The target is a type II toxin-antitoxin system RelE/ParE family toxin from Dietzia.

Target sequence: MATFRLSESARDDIASILWWSFEQFGDQARKRYEALIVAAIRDAASASDVPGLVERPELGDGVVSWHLSNSRGRSSGGRVGRPRHFLVCRFDGGVLVVGRVLHDAMDVGQHVDPAHDWD

Starting nanobody binder, numbered sequentially along its chain: DVQLVESGGGLVQPGGSLRLSCAASGRTSSIFATGWFRQAPGKAREFVVAIVGVFILRDAVSLEGRFTISRDNAKNTVYLQINSLRPEDTAVYYCASIVRTSSFRAYDEDNYNYWGQGTLVTVSS

Folding the sequences together gives this model.
């Protein structure tokens, strides 16, 4: 019964990630990564005490991250070898809000805009 | 090499509902995203909603929860369910697909490579 919402920035991030997977590796790879993102959102929305939610106070009060690798075993698609993305989230009234989906090699401070990324 | 055909438009009363269909043929496995746009008389074409895989994109302000996109992969068909129709929903509705783009924004019509001919929805009392 966990509920979630995607910000516009998170939806754009997801679409870009899936486009890149589709363009580079075809529709089956896109489907596998899509299923992993779905599993990650569900896992993050349900997590209260599980290892995997990492506090990110440098990104804002109550901000947490969830690396997609933590959800590989719960994806409904085929296996994704080495996922390189993480969710940037916070909870608002018990609802998980996914603000961004970023590559783990990025400089996160330059890619999260607290004024726009939670809408 | 992708063809899109909309259907399901017509005349309805305010408060009514319609289900529009966008049937795809040709190289349908090359389609990354499908979107709906609409153009009211005398206005610019505007984004309604799009689907990318299982992720549904929409403009929450303009939709007010009345427009729902869905897909039937077996039929290569995307649907737009329009509920609680209002006179301002009168427009030609177009479906469009993204096969390739240099930068992805689902609401930007310039990213859509293939377009249907449109289906007219008229809402009048």
């Amino acid at each position: 019964m966990a509920t979630f919402r995607l910000s516009e920035s998170a939806r754009d991030d997801i679409a870009s990630i899936l486009w890149w997977s589709f363009e580079q590796f075809g529709d089956q790879a896109r489907k596998r990564y899509e299923a992993l993102i779905v599993a990650a959102i569900r896992d993050a929305a349900s997590a209260s005490d599980v290892p995997g939610l990492v506090e990110r106070p440098e990104l804002g009060d109550g901000v947490v991250s969830w690396h997609l690798s933590n959800s590989r075993g719960r994806s409904s698609g085929g296996r994704v070898g080495r996922p390189r993305h993480f969710l940037v989230c916070r909870f608002d009234g018990g609802v998980l809000v996914v603000g961004r989906v970023l590559h783990d090699a990025m400089d996160v401070g330059q890619h999260v805009d607290p004024a726009h990324d939670w809408d | 090499d992708v063809q899109l055909v909309e259907s399901g438009g017509g005349l309805v009363q305010p408060g009514g509902s319609l289900r529009l269909s966008c049937a795809a043929s040709g190289r349908t496995s090359s389609i990354f995203a499908t979107g709906w746009f609409r153009q009211a008389p005398g206005k610019a074409r505007e984004f309604v909603v799009a689907i990318v895989g299982v992720f549904i994109l929409r403009d929450a302000v303009s939709l007010e929860g009345r427009f729902t996109i869905s897909r039937d992969n077996a039929k290569n068909t995307v649907y737009l369910q329009i509920n609680s129709l209002r006179p301002e929903d009168t427009a030609v509705y177009y479906c469009a697909s993204i096969v390739r783009t240099s930068s992805f924004r689902a609401y930007d019509e310039d990213n859509y490579n293939y377009w249907g001919q449109g289906t007219l929805v008229t809402v009048s009392s």

Plausible as they may be, all structures and binding effects here are computed, not measured.

## Trial 1

Binder Phe55, in CDR2, rests against target Leu6, Ile14, Leu18, Glu34, Ile37 and Val38. Would F55P likely compromise the binder's hold?

Yes, severely, the prediction says. No reliable bound arrangement emerges. Proline probably cannot fill this largely hydrophobic patch, and it may also distort the loop. The starting design remains the template, the best design so far, on which each trial builds.

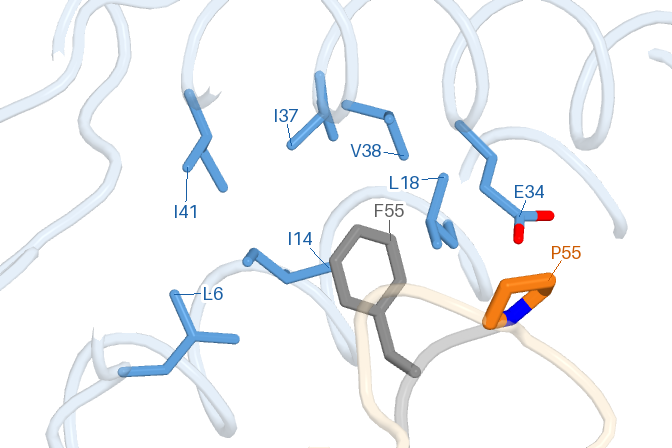
F55P near target Ile14, Leu18 and Val38, with the old side chain gray, the new one orange and target residues blue. Only one of the repeated predictions is pictured each time, with dashes for its possible hydrogen bonds; the text follows the consensus of the predictions, so the two can differ.

## Trial 2

Binder Phe32, in CDR1, lies against Leu18, Trp19 and Phe22 on a target helix. Would ordering F32W give you a better binder?

No, a far worse one is predicted. The variant cannot be placed on the target with confidence, perhaps because the larger indole does not fit among these bulky neighbors.

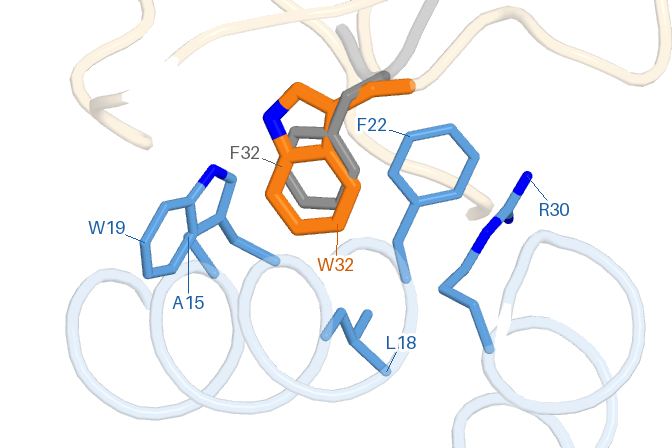
F32W beside target Leu18, Trp19 and Phe22.

## Trial 3

Binder Phe104, in CDR3, contacts target Ala15. Where does the F104V variant stand relative to the template?

The two are level in predicted binding. Valine touches both Ala15 and Trp19 of the target, suggesting that a smaller hydrophobic group suffices here. The template keeps Phe104.

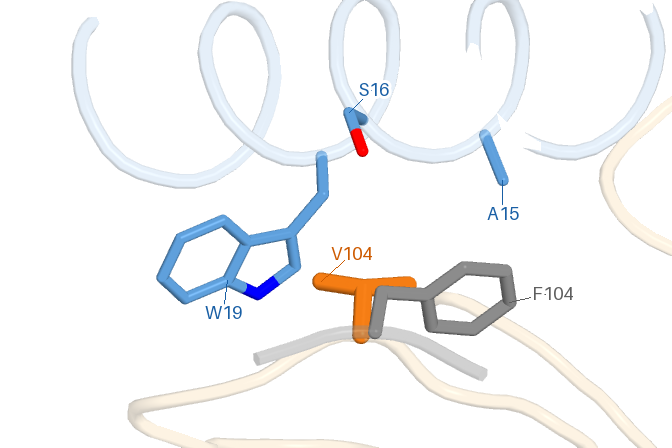
F104V with target Ala15, Ser16 and Trp19.

## Trial 4

Binder Val99, in CDR3, only grazes target Trp19 and Phe22. V99F: keep or toss?

Toss; predicted binding worsens sharply, and no convincing complex forms. Such light contacts do not explain the loss, though a bulky ring might disturb the binder's own loop packing.

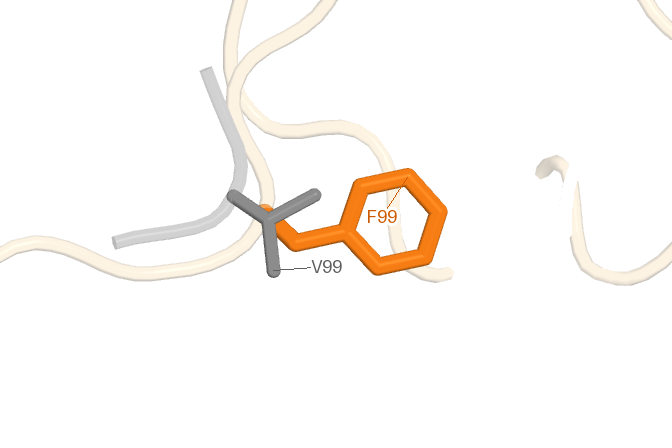
V99F, with no target residue close enough to draw.

## Trial 5

Binder Asp59, in CDR2, has no lasting contact with the target. Would the D59N variant be preferred over the template?

Yes, it is predicted to bind better. Asn59 makes no lasting contact either, but binder Ile56 gains a backbone hydrogen bond to target Arg11. Removing the negative charge may let the loop settle differently. D59N joins the template.

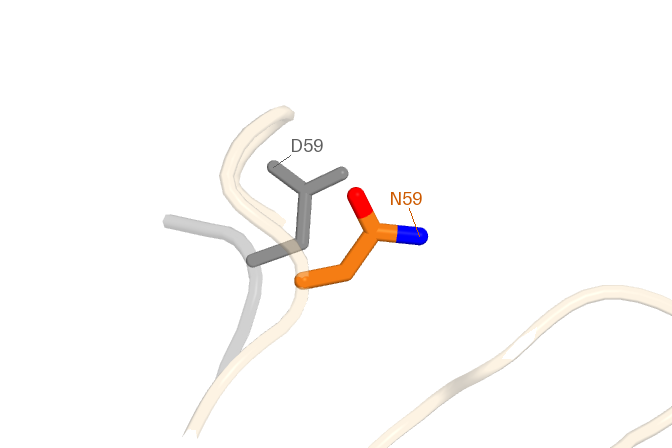
D59N, with the old binder laid onto the new pose and no target residue near enough to show.

## Trial 6

Binder Phe55 still sits among target Leu6, Ile14, Leu18, Glu34, Ile37 and Val38. Does F55W strengthen binding?

No, computed binding gets much weaker, and the binder finds no dependable position. Since proline also fares badly, the patch seems to need phenylalanine's particular size and shape.

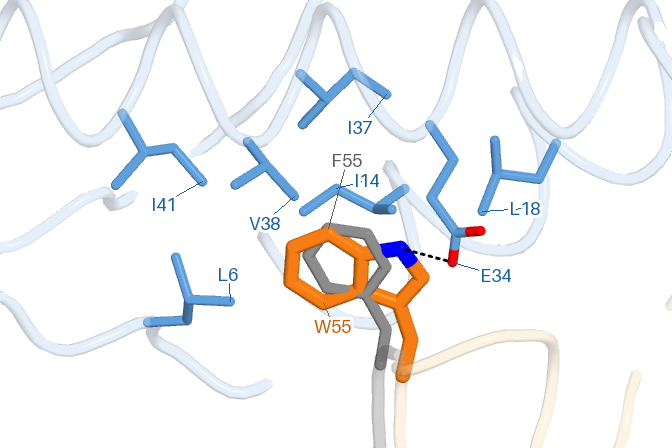
F55W among target Leu6, Ile14, Leu18, Glu34 and Val38.

## Trial 7

Binder Arg58, in CDR2, holds its positive charge near that of target Arg11. Would R58N likely compromise the hold?

Yes, the hold is expected to loosen. Asn58 merely brushes target Glu8 and Arg11. Relieving repulsion ought to help, so the contacts leave this unexplained; arginine may offer longer-range attraction to acidic target residues nearby.

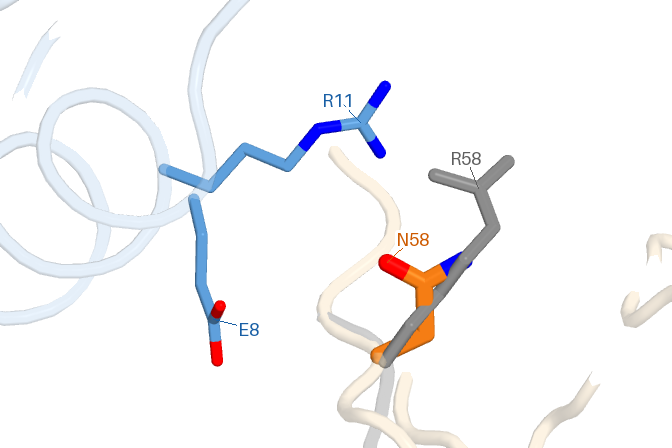
R58N near target Glu8 and Arg11.

## Trial 8

Binder Arg100, in CDR3, makes only glancing contact with target Trp19. Would ordering R100K give you a better binder?

No, an equivalent one, by prediction. Lysine touches Trp19 just as lightly, and one long, positive side chain probably substitutes for another at this peripheral site. Arg100 stays.

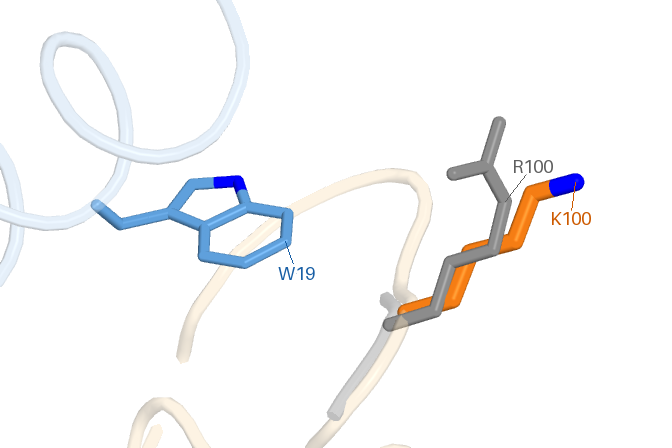
R100K beside target Trp19.

## Trial 9

The ring of binder Phe32 meets target Leu18, Trp19 and Phe22. Where does F32Y stand against the template?

It falls far behind in modelled binding, with no trustworthy placement on the target. Tyrosine adds only a hydroxyl, which may be crowded or costly to bury. Together with F32W, this suggests a snug site with no room for additions.

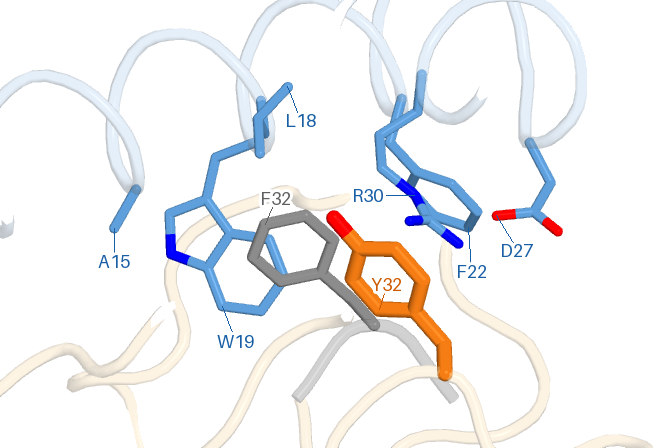
F32Y with target Leu18, Trp19, Phe22, Asp27 and Arg30.

## Trial 10

Binder Gly53, in CDR2, lies just within reach of target Arg30 and Glu34. G53D: keep or toss?

Toss; predicted binding drops steeply, leaving no well-defined complex. Aspartate may crowd the interface, repel target Glu34 or strain a backbone shape that glycine allows.

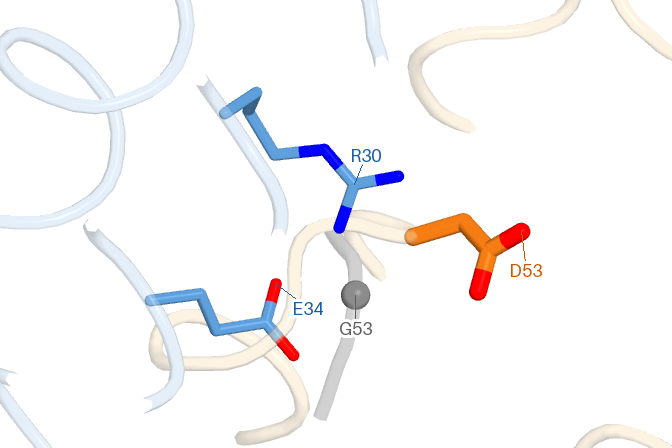
G53D near target Arg30 and Glu34, with the variant laid onto the earlier design's pose.

## Trial 11

Binder Ile98, in CDR3, does not consistently touch the target. Would the I98V variant be preferred over the template?

Yes, its computed binding is better. Val98 also lacks a steady contact, while binder Ala60 now rests against target Glu8. The benefit is presumably indirect, perhaps a shift in the binder's internal packing. I98V is carried forward with D59N.

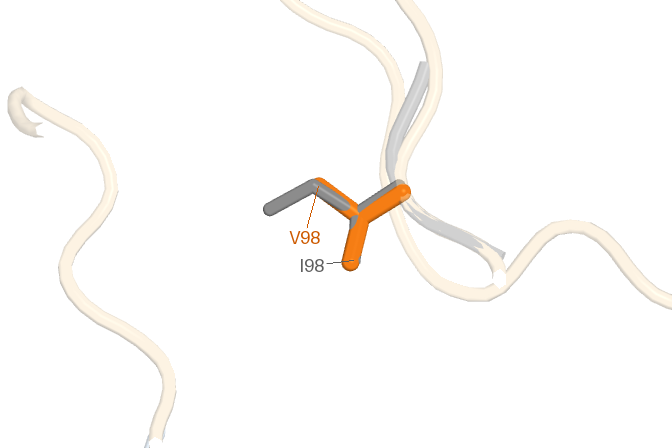
I98V, with no target residue in drawing range.

## Trial 12

Binder Ile56, in CDR2, makes a backbone hydrogen bond to target Arg11, while binder Asn111, in CDR3, has no stable target contact. Do I56V and N111I together strengthen binding?

Yes, predicted binding strengthens. Val56 keeps the hydrogen bond, and Ile111 gains no stable contact. The contacts do not explain the improvement, and neither mutation can be credited alone. Both enter the template.

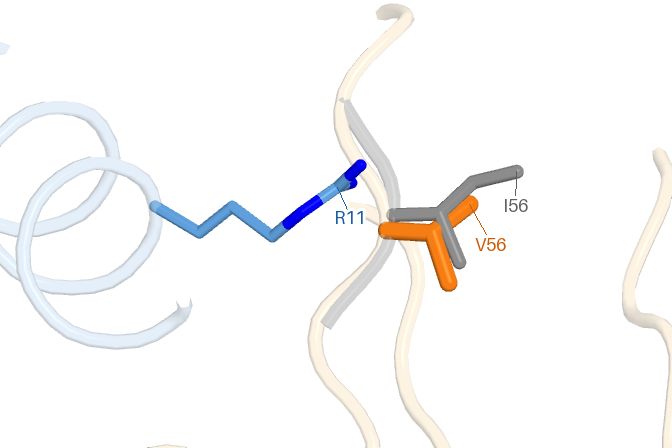
I56V beside target Arg11.

## Trial 13

Binder Ile31, in CDR1, skims target Phe22. Would I31V likely compromise the hold?

Unlikely; the modelled hold stays about the same. Valine skims Phe22 too, so isoleucine's extra carbon probably contributes little. The template retains Ile31.

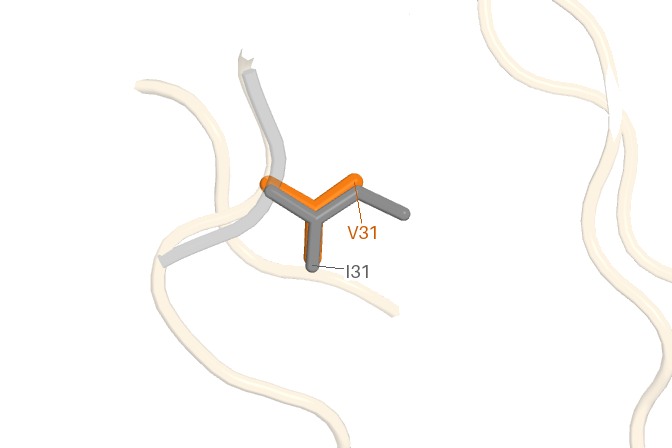
I31V, with no target residue near enough to appear.

## Trial 14

In the updated template, binder Phe32 still leans on target Leu18, Trp19 and Phe22. Would ordering F32Y now give you a better binder?

No, the prediction is again far worse, without a credible bound structure. The mutations adopted since Trial 9 apparently do nothing to accommodate the hydroxyl.

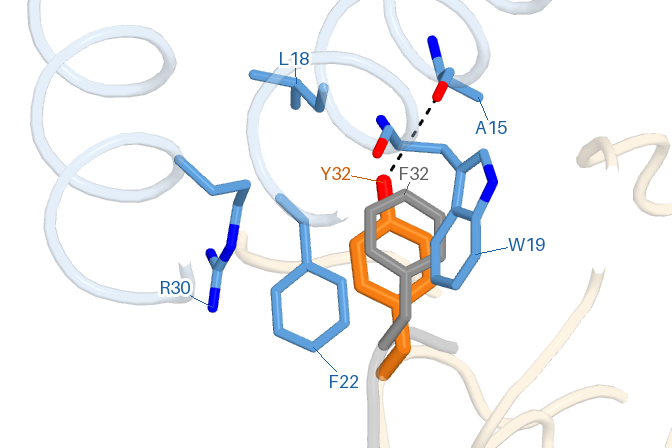
F32Y near target Leu18, Trp19, Phe22 and Arg30.

## Trial 15

Binder Ser30, in CDR1, lightly touches target Phe22, and binder Val52, in CDR2, presses against target Leu18. Where does a variant with S30N and V52S stand relative to the template?

It is behind in predicted binding. Asn30 still only brushes Phe22, while Ser52 trades the Leu18 contact for hydrogen bonding to target Arg30, partly through the backbone. Binder Phe32 also gains contact with Arg30. Binder Arg58 leaves target Arg11 for a salt bridge with target Asp12, but binder Leu57 loses its packing against both.

The new polar interactions may not repay the lost packing, although the two mutations' effects cannot be separated. Neither is adopted.

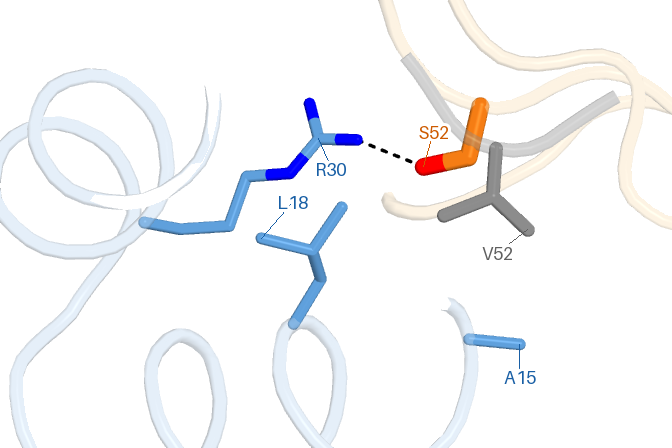
V52S with target Ala15, Leu18 and Arg30.

## Trial 16

Binder Phe55 nestles against target Leu6, Ile14, Leu18, Glu34 and Val38, and binder Val56 makes the backbone hydrogen bond to target Arg11. F55G with V56Q: keep or toss?

Toss; binding is expected to worsen greatly, and the binder's position becomes uncertain. Losing the ring is a likely cause, given the other Phe55 mutations, but V56Q may contribute.

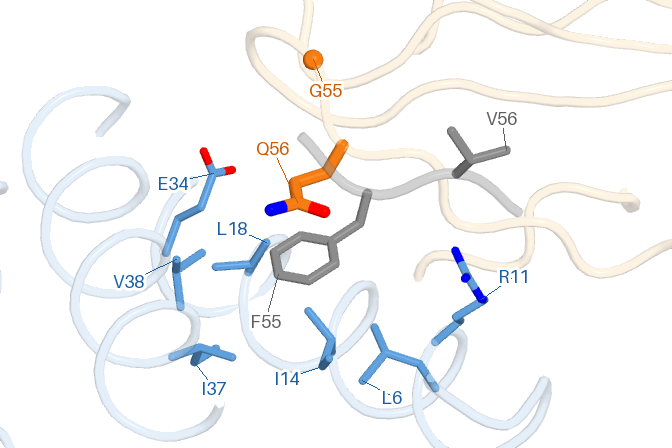
F55G and V56Q near target Arg11, Ile14, Leu18 and Glu34, with the variant laid onto the earlier design's pose.

## The final design

The best design carries I56V, D59N, I98V and N111I. It is predicted to bind far better than the start, with a confidently modelled interface.

Final sequence: DVQLVESGGGLVQPGGSLRLSCAASGRTSSIFATGWFRQAPGKAREFVVAIVGVFVLRNAVSLEGRFTISRDNAKNTVYLQINSLRPEDTAVYYCASVVRTSSFRAYDEDIYNYWGQGTLVTVSS

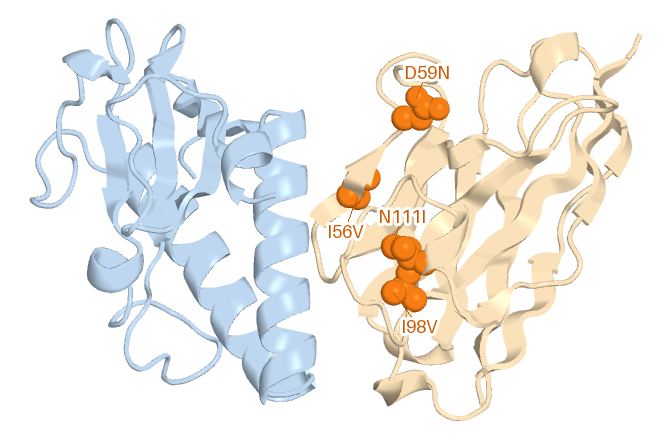
The whole final complex, with the target pale blue, the binder pale orange and side chains that differ from the start as orange spheres.

## What this target wants

The predictions favor two binder phenylalanines against a mostly helical surface: Phe55 in the patch around target Ile14, Leu18 and Val38, and Phe32 against target Leu18, Trp19 and Phe22. Around them, binder Val52 meets target Leu18, Val54 meets Glu34, and Leu57 covers Arg11, Asp12 and Ala15. Binder Val56 adds a backbone hydrogen bond to target Arg11. In CDR3, Thr101 and Phe104 lie against target Trp19, and valine appears to serve equally well at 104.

The predicted gains come from mutations that leave both anchoring rings intact, mostly at positions with no steady target contact. Conservative swaps at binder positions 31 and 100 make little difference. The predictions argue against replacing Phe32 or Phe55, even with a larger aromatic, and against aspartate at 53, phenylalanine at 99, asparagine at 58, or S30N paired with V52S.